Antibody Fv design against a Leptospiraceae cytochrome c domain-containing protein

Target, a cytochrome c domain-containing protein from Leptospiraceae: MKYLLAMPFVLLLSCTSAQVKTKDDARAAEIWLAACSFCHGVDGKPPAEWADKGMRKFGTFGMKMGFFFGGDKMRAGIARTIAEGKGTEMRPFKGHLTDAEIAALVRHIESL

Starting Fv, with VH and VL each numbered sequentially: VH: EVQLVESGGGLVKPGGSLKLSCAASGFDFDDYAMSWVRQTPEKRLELVAHISYDSSYTYYPDTVKGRFTISRDNAKNTLYLQMSSLKSEDTAMYYCTRASFPLGHPAYWGQGTTLTVSS VL: DIVMTQSHKFMSTSVGDRVSITCKASQDISHWLAWYQQRPGQSPKLLIYSASRRHTGVPDRFTGSGSGTDFTFTISSVQAEDLAVYYCQQLMRLPYTFGGGTKLEIK

The two are predicted to dock like this:
Amino acid sequence: MKYLLAMPFVLLLSCTSAQVKTKDDARAAEIWLAACSFCHGVDGKPPAEWADKGMRKFGTFGMKMGFFFGGDKMRAGIARTIAEGKGTEMRPFKGHLTDAEIAALVRHIESL
Amino acid sequence: EVQLVESGGGLVKPGGSLKLSCAASGFDFDDYAMSWVRQTPEKRLELVAHISYDSSYTYYPDTVKGRFTISRDNAKNTLYLQMSSLKSEDTAMYYCTRASFPLGHPAYWGQGTTLTVSS
Amino acid sequence: DIVMTQSHKFMSTSVGDRVSITCKASQDISHWLAWYQQRPGQSPKLLIYSASRRHTGVPDRFTGSGSGTDFTFTISSVQAEDLAVYYCQQLMRLPYTFGGGTKLEIK
């Protein structure tokens, strides 16, 4: 089986970023479940009530293109929204979450 | 079992200084943000300081900003509140609290230590 | 700062009664509200967070409801040990301010 010999090391190196997780990345997954997923959905797909109010989906092709072309400008914009809140529905997290935790949460959102 | 034990309260003259301590046990102290909440003689509650798990962020309301300093020693599982330029309005019971992760509300409270600021 | 108002400083009730305590925010805080119980001589204890979610170990007779600016804390069947002061707290915007408290007296 020709394909078994070439795949394991490359995929393990590409996938073993999970073996080099910061404490902040583990915390970001926990923050997402406890503070964000009620409105945004565990997978970034909002529950019907929130989708009906116009809550945006994450992990869409449009967002992936936004990250690709926007890069750090898009990441900074998302970080600012988490820190400062948005409207009356999304509370600001500045003052509770550290900058490192917010940055890790942006990476979590990008990975959806 | 989460335990928070405050100490260091007492009687201080206006303009004085005092440092409170809080010994934490029963949880991984360096995983949690911590806060000080005070209760005035009129029974009103007020957040007076907050610190992230790694000390990278602190918060103070305007009523105490510049006079109070929150700090932590994660190796000793201890939270501190350094208070200076004390006023009679600072008279209160001071509670050490563990903030819930990640919502931030004070989920666990110590028994408190009393500060009295009086001539 | 967001002002949290508990309009009744005192309420009187009897064992077995249903009682409701209100809390009003000076601006929309969505569901970012917690309720605390402070029994005589004790420190405050978290009962409800996110307006309606019970903290671990909190009996079912304690419930919370509301969103936006108007919030209600309800004890469905009051027990003698429920003699306490009850506080709300908003967690929408720093500083996370508390209500003035409502003392529940048991006849």
């Amino acid at each position: 089986m020709k394909y078994l010999l070439a795949m394991p090391f490359v995929l393990l190196l590409s996938c073993t970023s999970a073996q080099v997780k910061t404490k902040d990345d583990a915390r970001a997954a926990e923050i997402w479940l406890a503070a964000c997923s009620f409105c945004h959905g565990v997978d970034g797909k909002p529950p019907a009530e929130w989708a009906d109010k116009g809550m945006r989906k994450f992990g869409t092709f449009g967002m992936k293109m936004g990250f690709f072309f926007g890069g750090d400008k898009m990441r900074a914009g998302i970080a600012r929204t988490i820190a400062e809140g948005k409207g009356t529905e999304m509370r600001p997290f500045k003052g509770h979450l550290t900058d490192a935790e917010i940055a890790a949460l942006v990476r979590h959102i990008e990975s959806l | 079992e989460v335990q928070l034990v405050e100490s260091g309260g007492g009687l201080v003259k206006p303009g004085g200084s005092l440092k409170l301590s809080c010994a934490a046990s029963g949880f991984d102290f360096d995983d949690y943000a911590m806060s000080w909440v005070r209760q005035t003689p009129e029974k009103r509650l007020e957040l007076v300081a907050h610190i992230s798990y790694d000390s990278s962020y602190t918060y103070y309301p305007d009523t105490v900003k510049g006079r109070f300093t929150i700090s932590r020693d994660n190796a000793k599982n201890t939270l501190y509140l350094q208070m200076s330029s004390l006023k009679s309005e600072d008279t209160a019971m001071y509670y050490c609290t563990r903030a819930s992760f990640p919502l931030g509300h004070p989920a666990y409270w110590g028994q408190g230590t009393t500060l009295t600021v009086s001539s | 700062d967001i002002v949290m108002t508990q309009s009744h400083k005192f309420m009187s009730t009897s064992v077995g009664d249903r009682v409701s305590i209100t809390c009003k925010a000076s601006q929309d805080i969505s569901h970012w509200l917690a309720w605390y119980q402070q029994r005589p001589g004790q420190s405050p204890k978290l009962l409800i967070y996110s307006a309606s979610r019970r903290h671990t170990g909190v009996p079912d007779r304690f419930t919370g409801s509301g969103s936006g600016t108007d919030f209600t804390f309800t004890i469905s069947s009051v027990q003698a040990e429920d003699l306490a002061v009850y506080y709300c707290q908003q967690l929408m915007r720093l500083p996370y301010t508390f209500g003035g408290g409502t003392k529940l007296e048991i006849k």

All structures and effects here were computed, with each outcome decided by a prediction of the interface rather than an assay.

The first mutant carried VL Asp28→Ser, at a CDR-L1 position that lay against target Thr88. Predicted binding was stronger, and this became the incumbent. The serine only grazed Thr88 and VL Met92 lost touch with it, but VL Ser30 gained a hydrogen bond to target Glu89. Removing a negative charge near that glutamate may have eased repulsion.

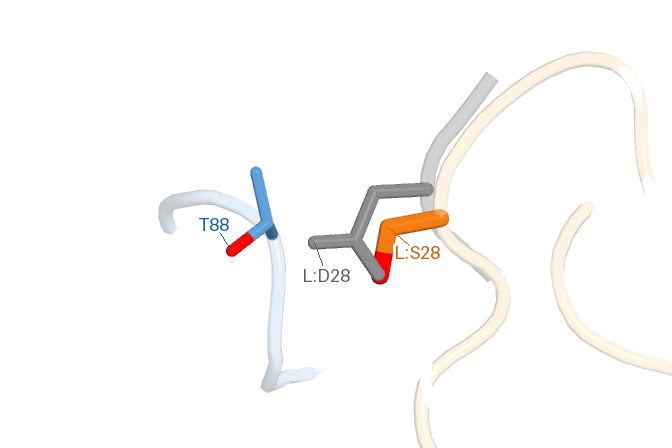
VL Asp28→Ser beside target Thr88, with the old side chain gray, the new one orange and target residues blue. Each close-up shows one of several predicted models, with close polar atoms joined by dashes; a bond that most other predictions lack is treated as absent in the text.

VL Met92→Trp changed a CDR-L3 residue that rested on target Arg91. The modelled interface improved, and the replacement was kept. Tryptophan spread along the target loop from Thr88 to Pro92 and made a backbone hydrogen bond to Arg91. Its broad ring probably covered enough surface to outweigh the backbone hydrogen bonds lost by VH Leu103 and Gly104.

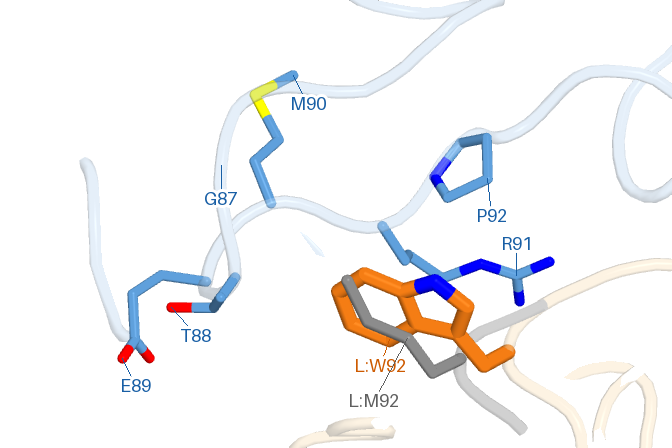
VL Met92→Trp with the target loop from Gly87 to Pro92.

VH Tyr57→His, in CDR-H2 against target Gly95, was combined with VL Trp92→Glu, at the residue covering Thr88 to Pro92. Predicted binding was far weaker than the incumbent's. Histidine met target Thr98 and Asp99 instead, while glutamate held only Arg91. Lost loop coverage was a likely cause, though this mutant could not separate the two replacements.

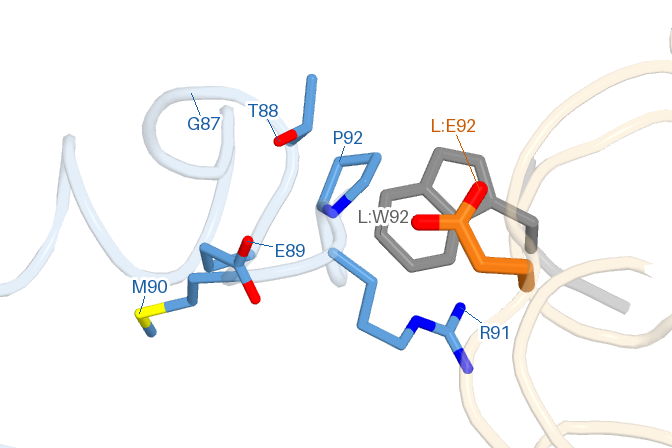
VL Trp92→Glu with target residues Gly87 to Pro92.

Another pair was VH Asp30→Tyr and VH His50→Tyr. The aspartate, in CDR-H1, had a backbone hydrogen bond to target Lys23, and the histidine, in CDR-H2, brushed Gly95. Together they were expected to hurt and were dropped. VH Tyr30 leaned on Lys23 without the hydrogen bond, and VH Tyr50 barely reached Gly95 and His96. Giving up an acid near a lysine may have contributed.

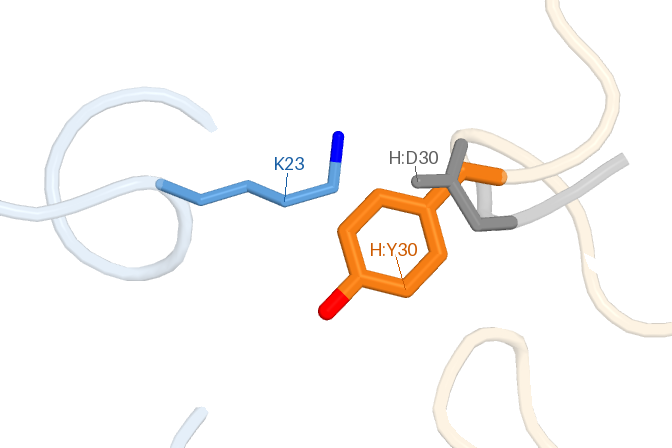
VH Asp30→Tyr beside target Lys23.

VH Tyr57→Thr put a small polar side chain where the ring met target Gly95. Predicted binding was essentially unchanged, so the incumbent stayed. Threonine still touched Gly95, and gains and losses elsewhere seemed to offset each other. The ring was apparently dispensable.

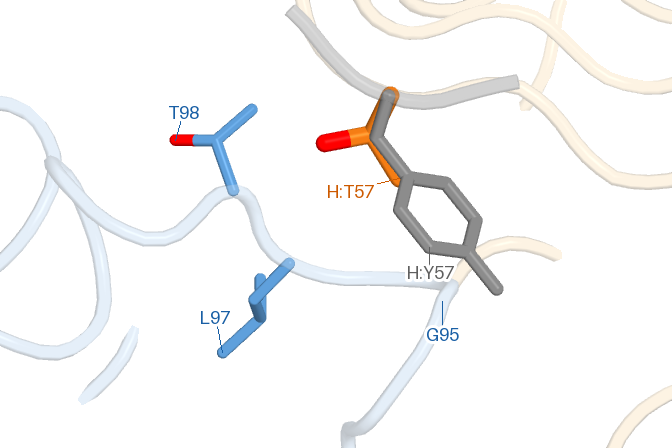
VH Tyr57→Thr near target Gly95, Leu97 and Thr98.

VH Tyr53→Trp enlarged a CDR-H2 residue that contacted target Lys23, Arg27, Thr98 and Glu101 and hydrogen-bonded to Asp24. The modelled interface deteriorated, and tyrosine was retained. Tryptophan kept Lys23 and Arg27 and formed a hydrogen bond to Glu101, but lost Asp24 and Thr98. The double ring may have fitted less well between these helical residues.

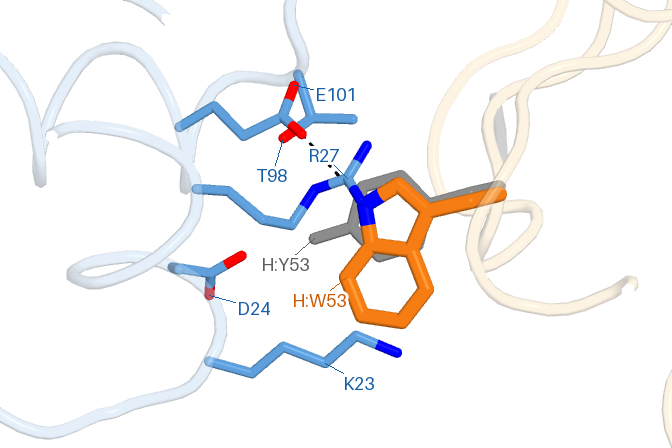
VH Tyr53→Trp among target Lys23, Asp24, Arg27, Thr98 and Glu101.

In CDR-H3, VH Phe101→Val came with VH Leu103→Phe. The original phenylalanine lay across target Arg27, Glu30 and Ile31, and the leucine against Ala34 and Ala35. This mutant was expected to hurt badly and was discarded. Valine reached only Ile31, and the new phenylalanine left the alanines, just skimming Arg91 and His96. Both positions had lost their hold on the target helix, which plausibly explained the large drop.

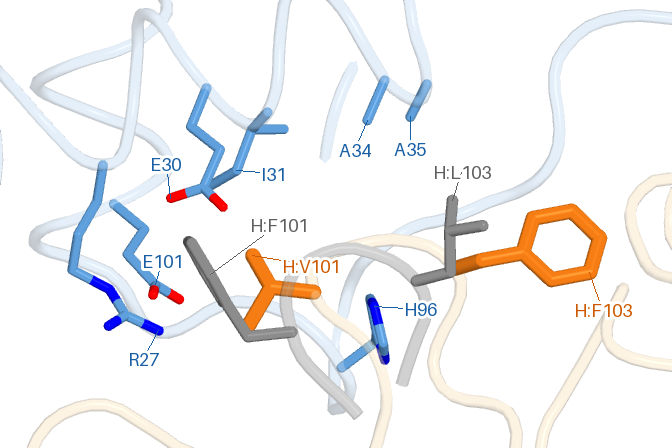
VH Phe101→Val and VH Leu103→Phe with target Arg27, Glu30, Ile31, Ala34, Ala35 and His96.

VL Ser30→Ile replaced a CDR-L1 residue in light contact with target Thr88 and Glu89. Predicted binding came out weaker, leaving the incumbent in place. Isoleucine touched target Trp50 and Glu89, and VL His31 met target Phe38, but VL Trp92 lost Glu89. A branched hydrophobic group probably suited the glutamate less well than a small hydroxyl-bearing one.

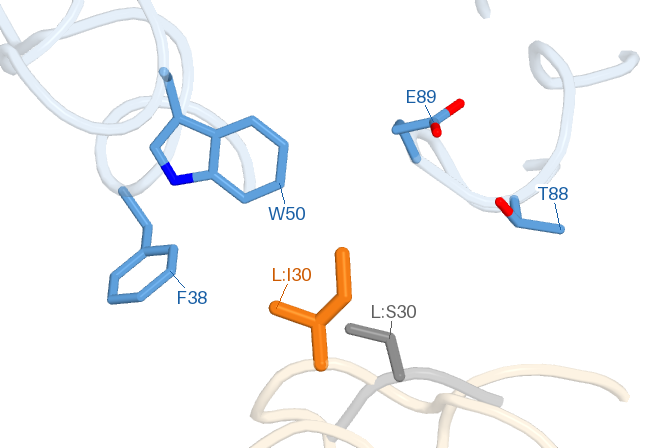
VL Ser30→Ile near target Phe38, Trp50, Thr88 and Glu89.

VH Tyr53→Phe removed the hydroxyl from the residue that hydrogen-bonded to target Asp24 and touched Lys23, Arg27, Thr98 and Glu101. The modelled interface was about as good as before, and the replacement was not adopted. Phenylalanine lost Asp24 and Lys23 but kept the other three, while VL Ser28 gained a hydrogen bond to the Thr88 backbone. Set beside the tryptophan result, this suggested that ring size mattered more than the hydroxyl.

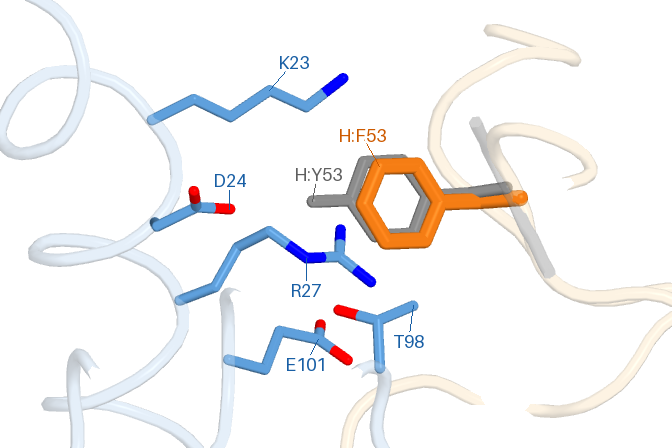
VH Tyr53→Phe among target Lys23, Asp24, Arg27, Thr98 and Glu101.

VH Asp54→Lys and VH Ser56→Leu altered two CDR-H2 residues that each just reached target Thr98. Predicted binding was much weaker, and neither was kept. The complex could not be modelled with confidence, so there were no reliable new contacts to explain the loss. The charge reversal, the added bulk or both may have disturbed the loop.

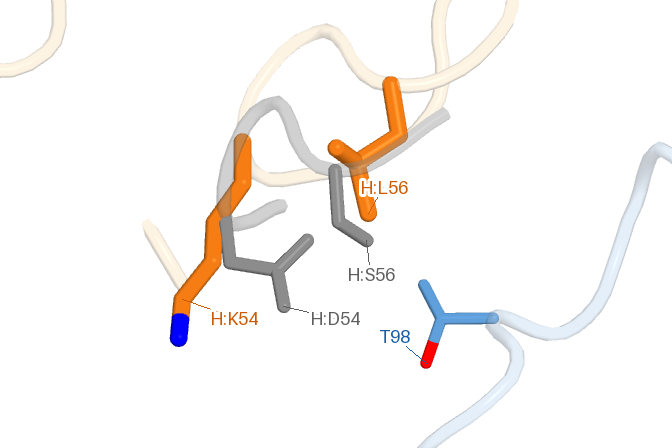
VH Asp54→Lys and VH Ser56→Leu near target Thr98.

VL Leu91→Tyr and VL Leu94→Phe placed two aromatics in CDR-L3. The first leucine had a backbone hydrogen bond to target Arg91, and the second sat against Gly95. The pair was expected to help and became the incumbent. VL Tyr91 kept the Arg91 bond, and VL Phe94 lay against both Gly95 and His96. These two and VL Trp92 all gained backbone hydrogen bonds to His96, although VH Pro102 lost its own and VL Tyr96 lost its bond to Arg91. The rings may have seated CDR-L3 more closely on the target loop, but neither was tested alone.

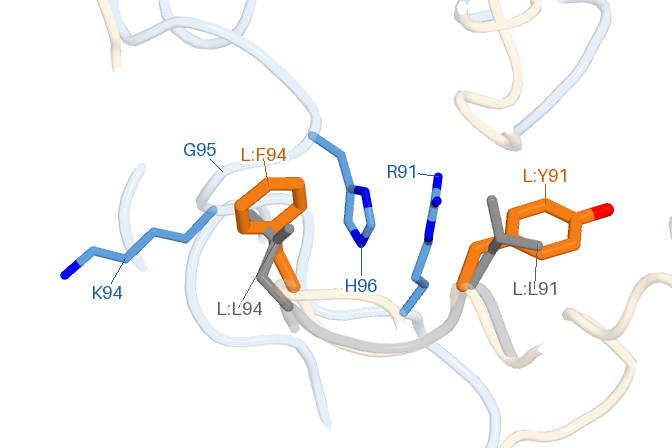
VL Leu91→Tyr and VL Leu94→Phe with target Arg91, Lys94, Gly95 and His96.

VL Trp92→Glu was then tried by itself. The tryptophan now covered target Thr88 to Pro92 and made backbone hydrogen bonds to Arg91 and His96. The modelled interface deteriorated, so tryptophan stayed. Glutamate again held only Arg91, with no salt bridge, and VL Ser28 and Ser30 lost their contacts with Thr88 and Glu89. Broad coverage seemed to serve this loop better than a charge opposite to the arginine's.

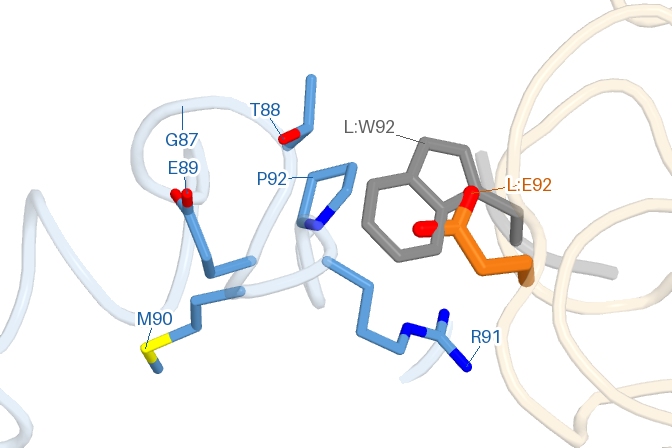
VL Trp92→Glu alongside target Gly87 to Pro92.

VH Phe101→Glu put an acid in place of the ring lying on target Arg27, Glu30 and Ile31. Predicted binding fell far below the incumbent's. Glutamate formed a salt bridge with Arg27 but lost the ring's packing, and VH Pro102 and Leu103 lost Glu30 and Ala34, respectively. As with valine, missing coverage of the helix was the likely problem, perhaps compounded here by repulsion from Glu30.

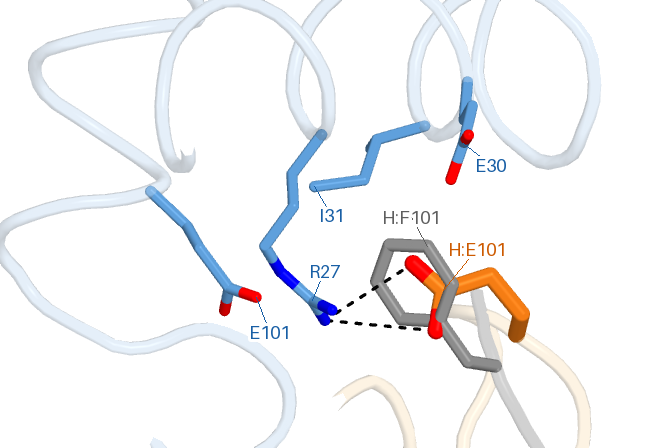
VH Phe101→Glu near target Arg27, Glu30, Ile31 and Glu101.

VH Leu103→Phe was also tested alone, at the residue that touched target Ala34 and Ala35 and made a backbone hydrogen bond to Arg91. It was expected to hurt and was not kept. Phenylalanine preserved all of these contacts, so they did not explain the result. A rigid ring may simply have fitted the space less comfortably.

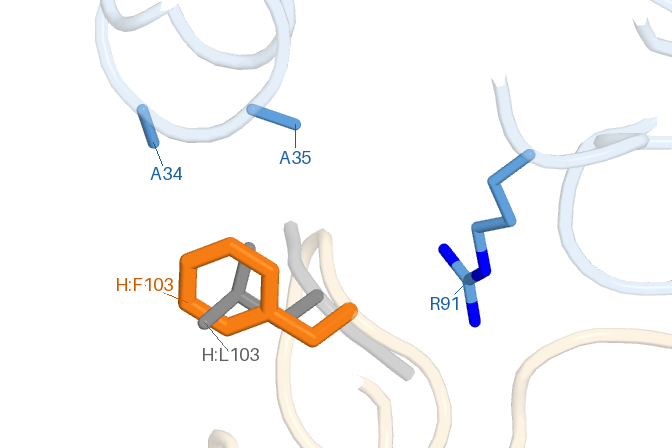
VH Leu103→Phe beside target Ala34, Ala35 and Arg91.

VH Tyr57→Gln, at the residue resting on target Gly95, was paired with VH Ala99→Leu, at a CDR-H3 position with no consistent target contact. The modelled interface improved, and both were carried forward. Glutamine hydrogen-bonded to the backbone of target Leu97 and Asp99 and lay against Thr98, while the leucine still made no consistent contact. A long, flexible amide plausibly reached backbone groups that tyrosine and threonine had not, but an indirect effect of the leucine could not be excluded.

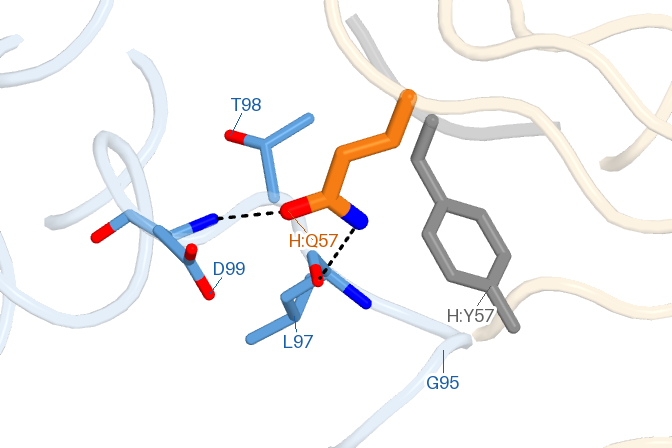
VH Tyr57→Gln near target Gly95, Leu97, Thr98 and Asp99.

That mutant was the best overall, with a confidently modelled interface and far stronger predicted binding than the start. It carried VH Tyr57→Gln and Ala99→Leu, and VL Asp28→Ser, Leu91→Tyr, Met92→Trp and Leu94→Phe.

Final Fv: VH: EVQLVESGGGLVKPGGSLKLSCAASGFDFDDYAMSWVRQTPEKRLELVAHISYDSSQTYYPDTVKGRFTISRDNAKNTLYLQMSSLKSEDTAMYYCTRLSFPLGHPAYWGQGTTLTVSS VL: DIVMTQSHKFMSTSVGDRVSITCKASQSISHWLAWYQQRPGQSPKLLIYSASRRHTGVPDRFTGSGSGTDFTFTISSVQAEDLAVYYCQQYWRFPYTFGGGTKLEIK

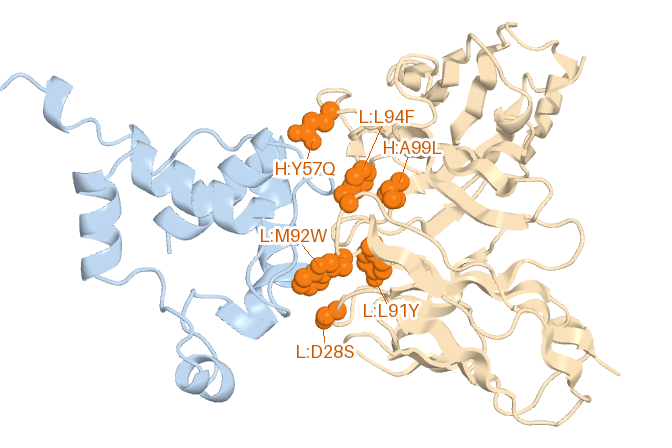
The whole final complex, with the target pale blue, the Fv pale orange and side chains that differ from the start as orange spheres.

The predictions favored a binder that covered two parts of this target. Along the helix from Lys23 to Ala35, they favored phenylalanine at VH 101, leucine at VH 103 and a single aromatic ring at VH 53, with VH Asp30 and Asp31 retained near target Lys23. Along the stretch from Thr88 to Asp99, they favored tryptophan at VL 92 and small polar serines at VL 28 and 30. Aromatics at VL 91 and 94 were favored as a pair, as was glutamine at VH 57 with leucine at VH 99.

The predictions argued against trading VH Phe101 or VL Trp92 for glutamate, even beside a target arginine. They also disfavored larger side chains at VH 53, VH 103 and VL 30, the tyrosine pair at VH 30 and 50, and lysine with leucine at VH 54 and 56.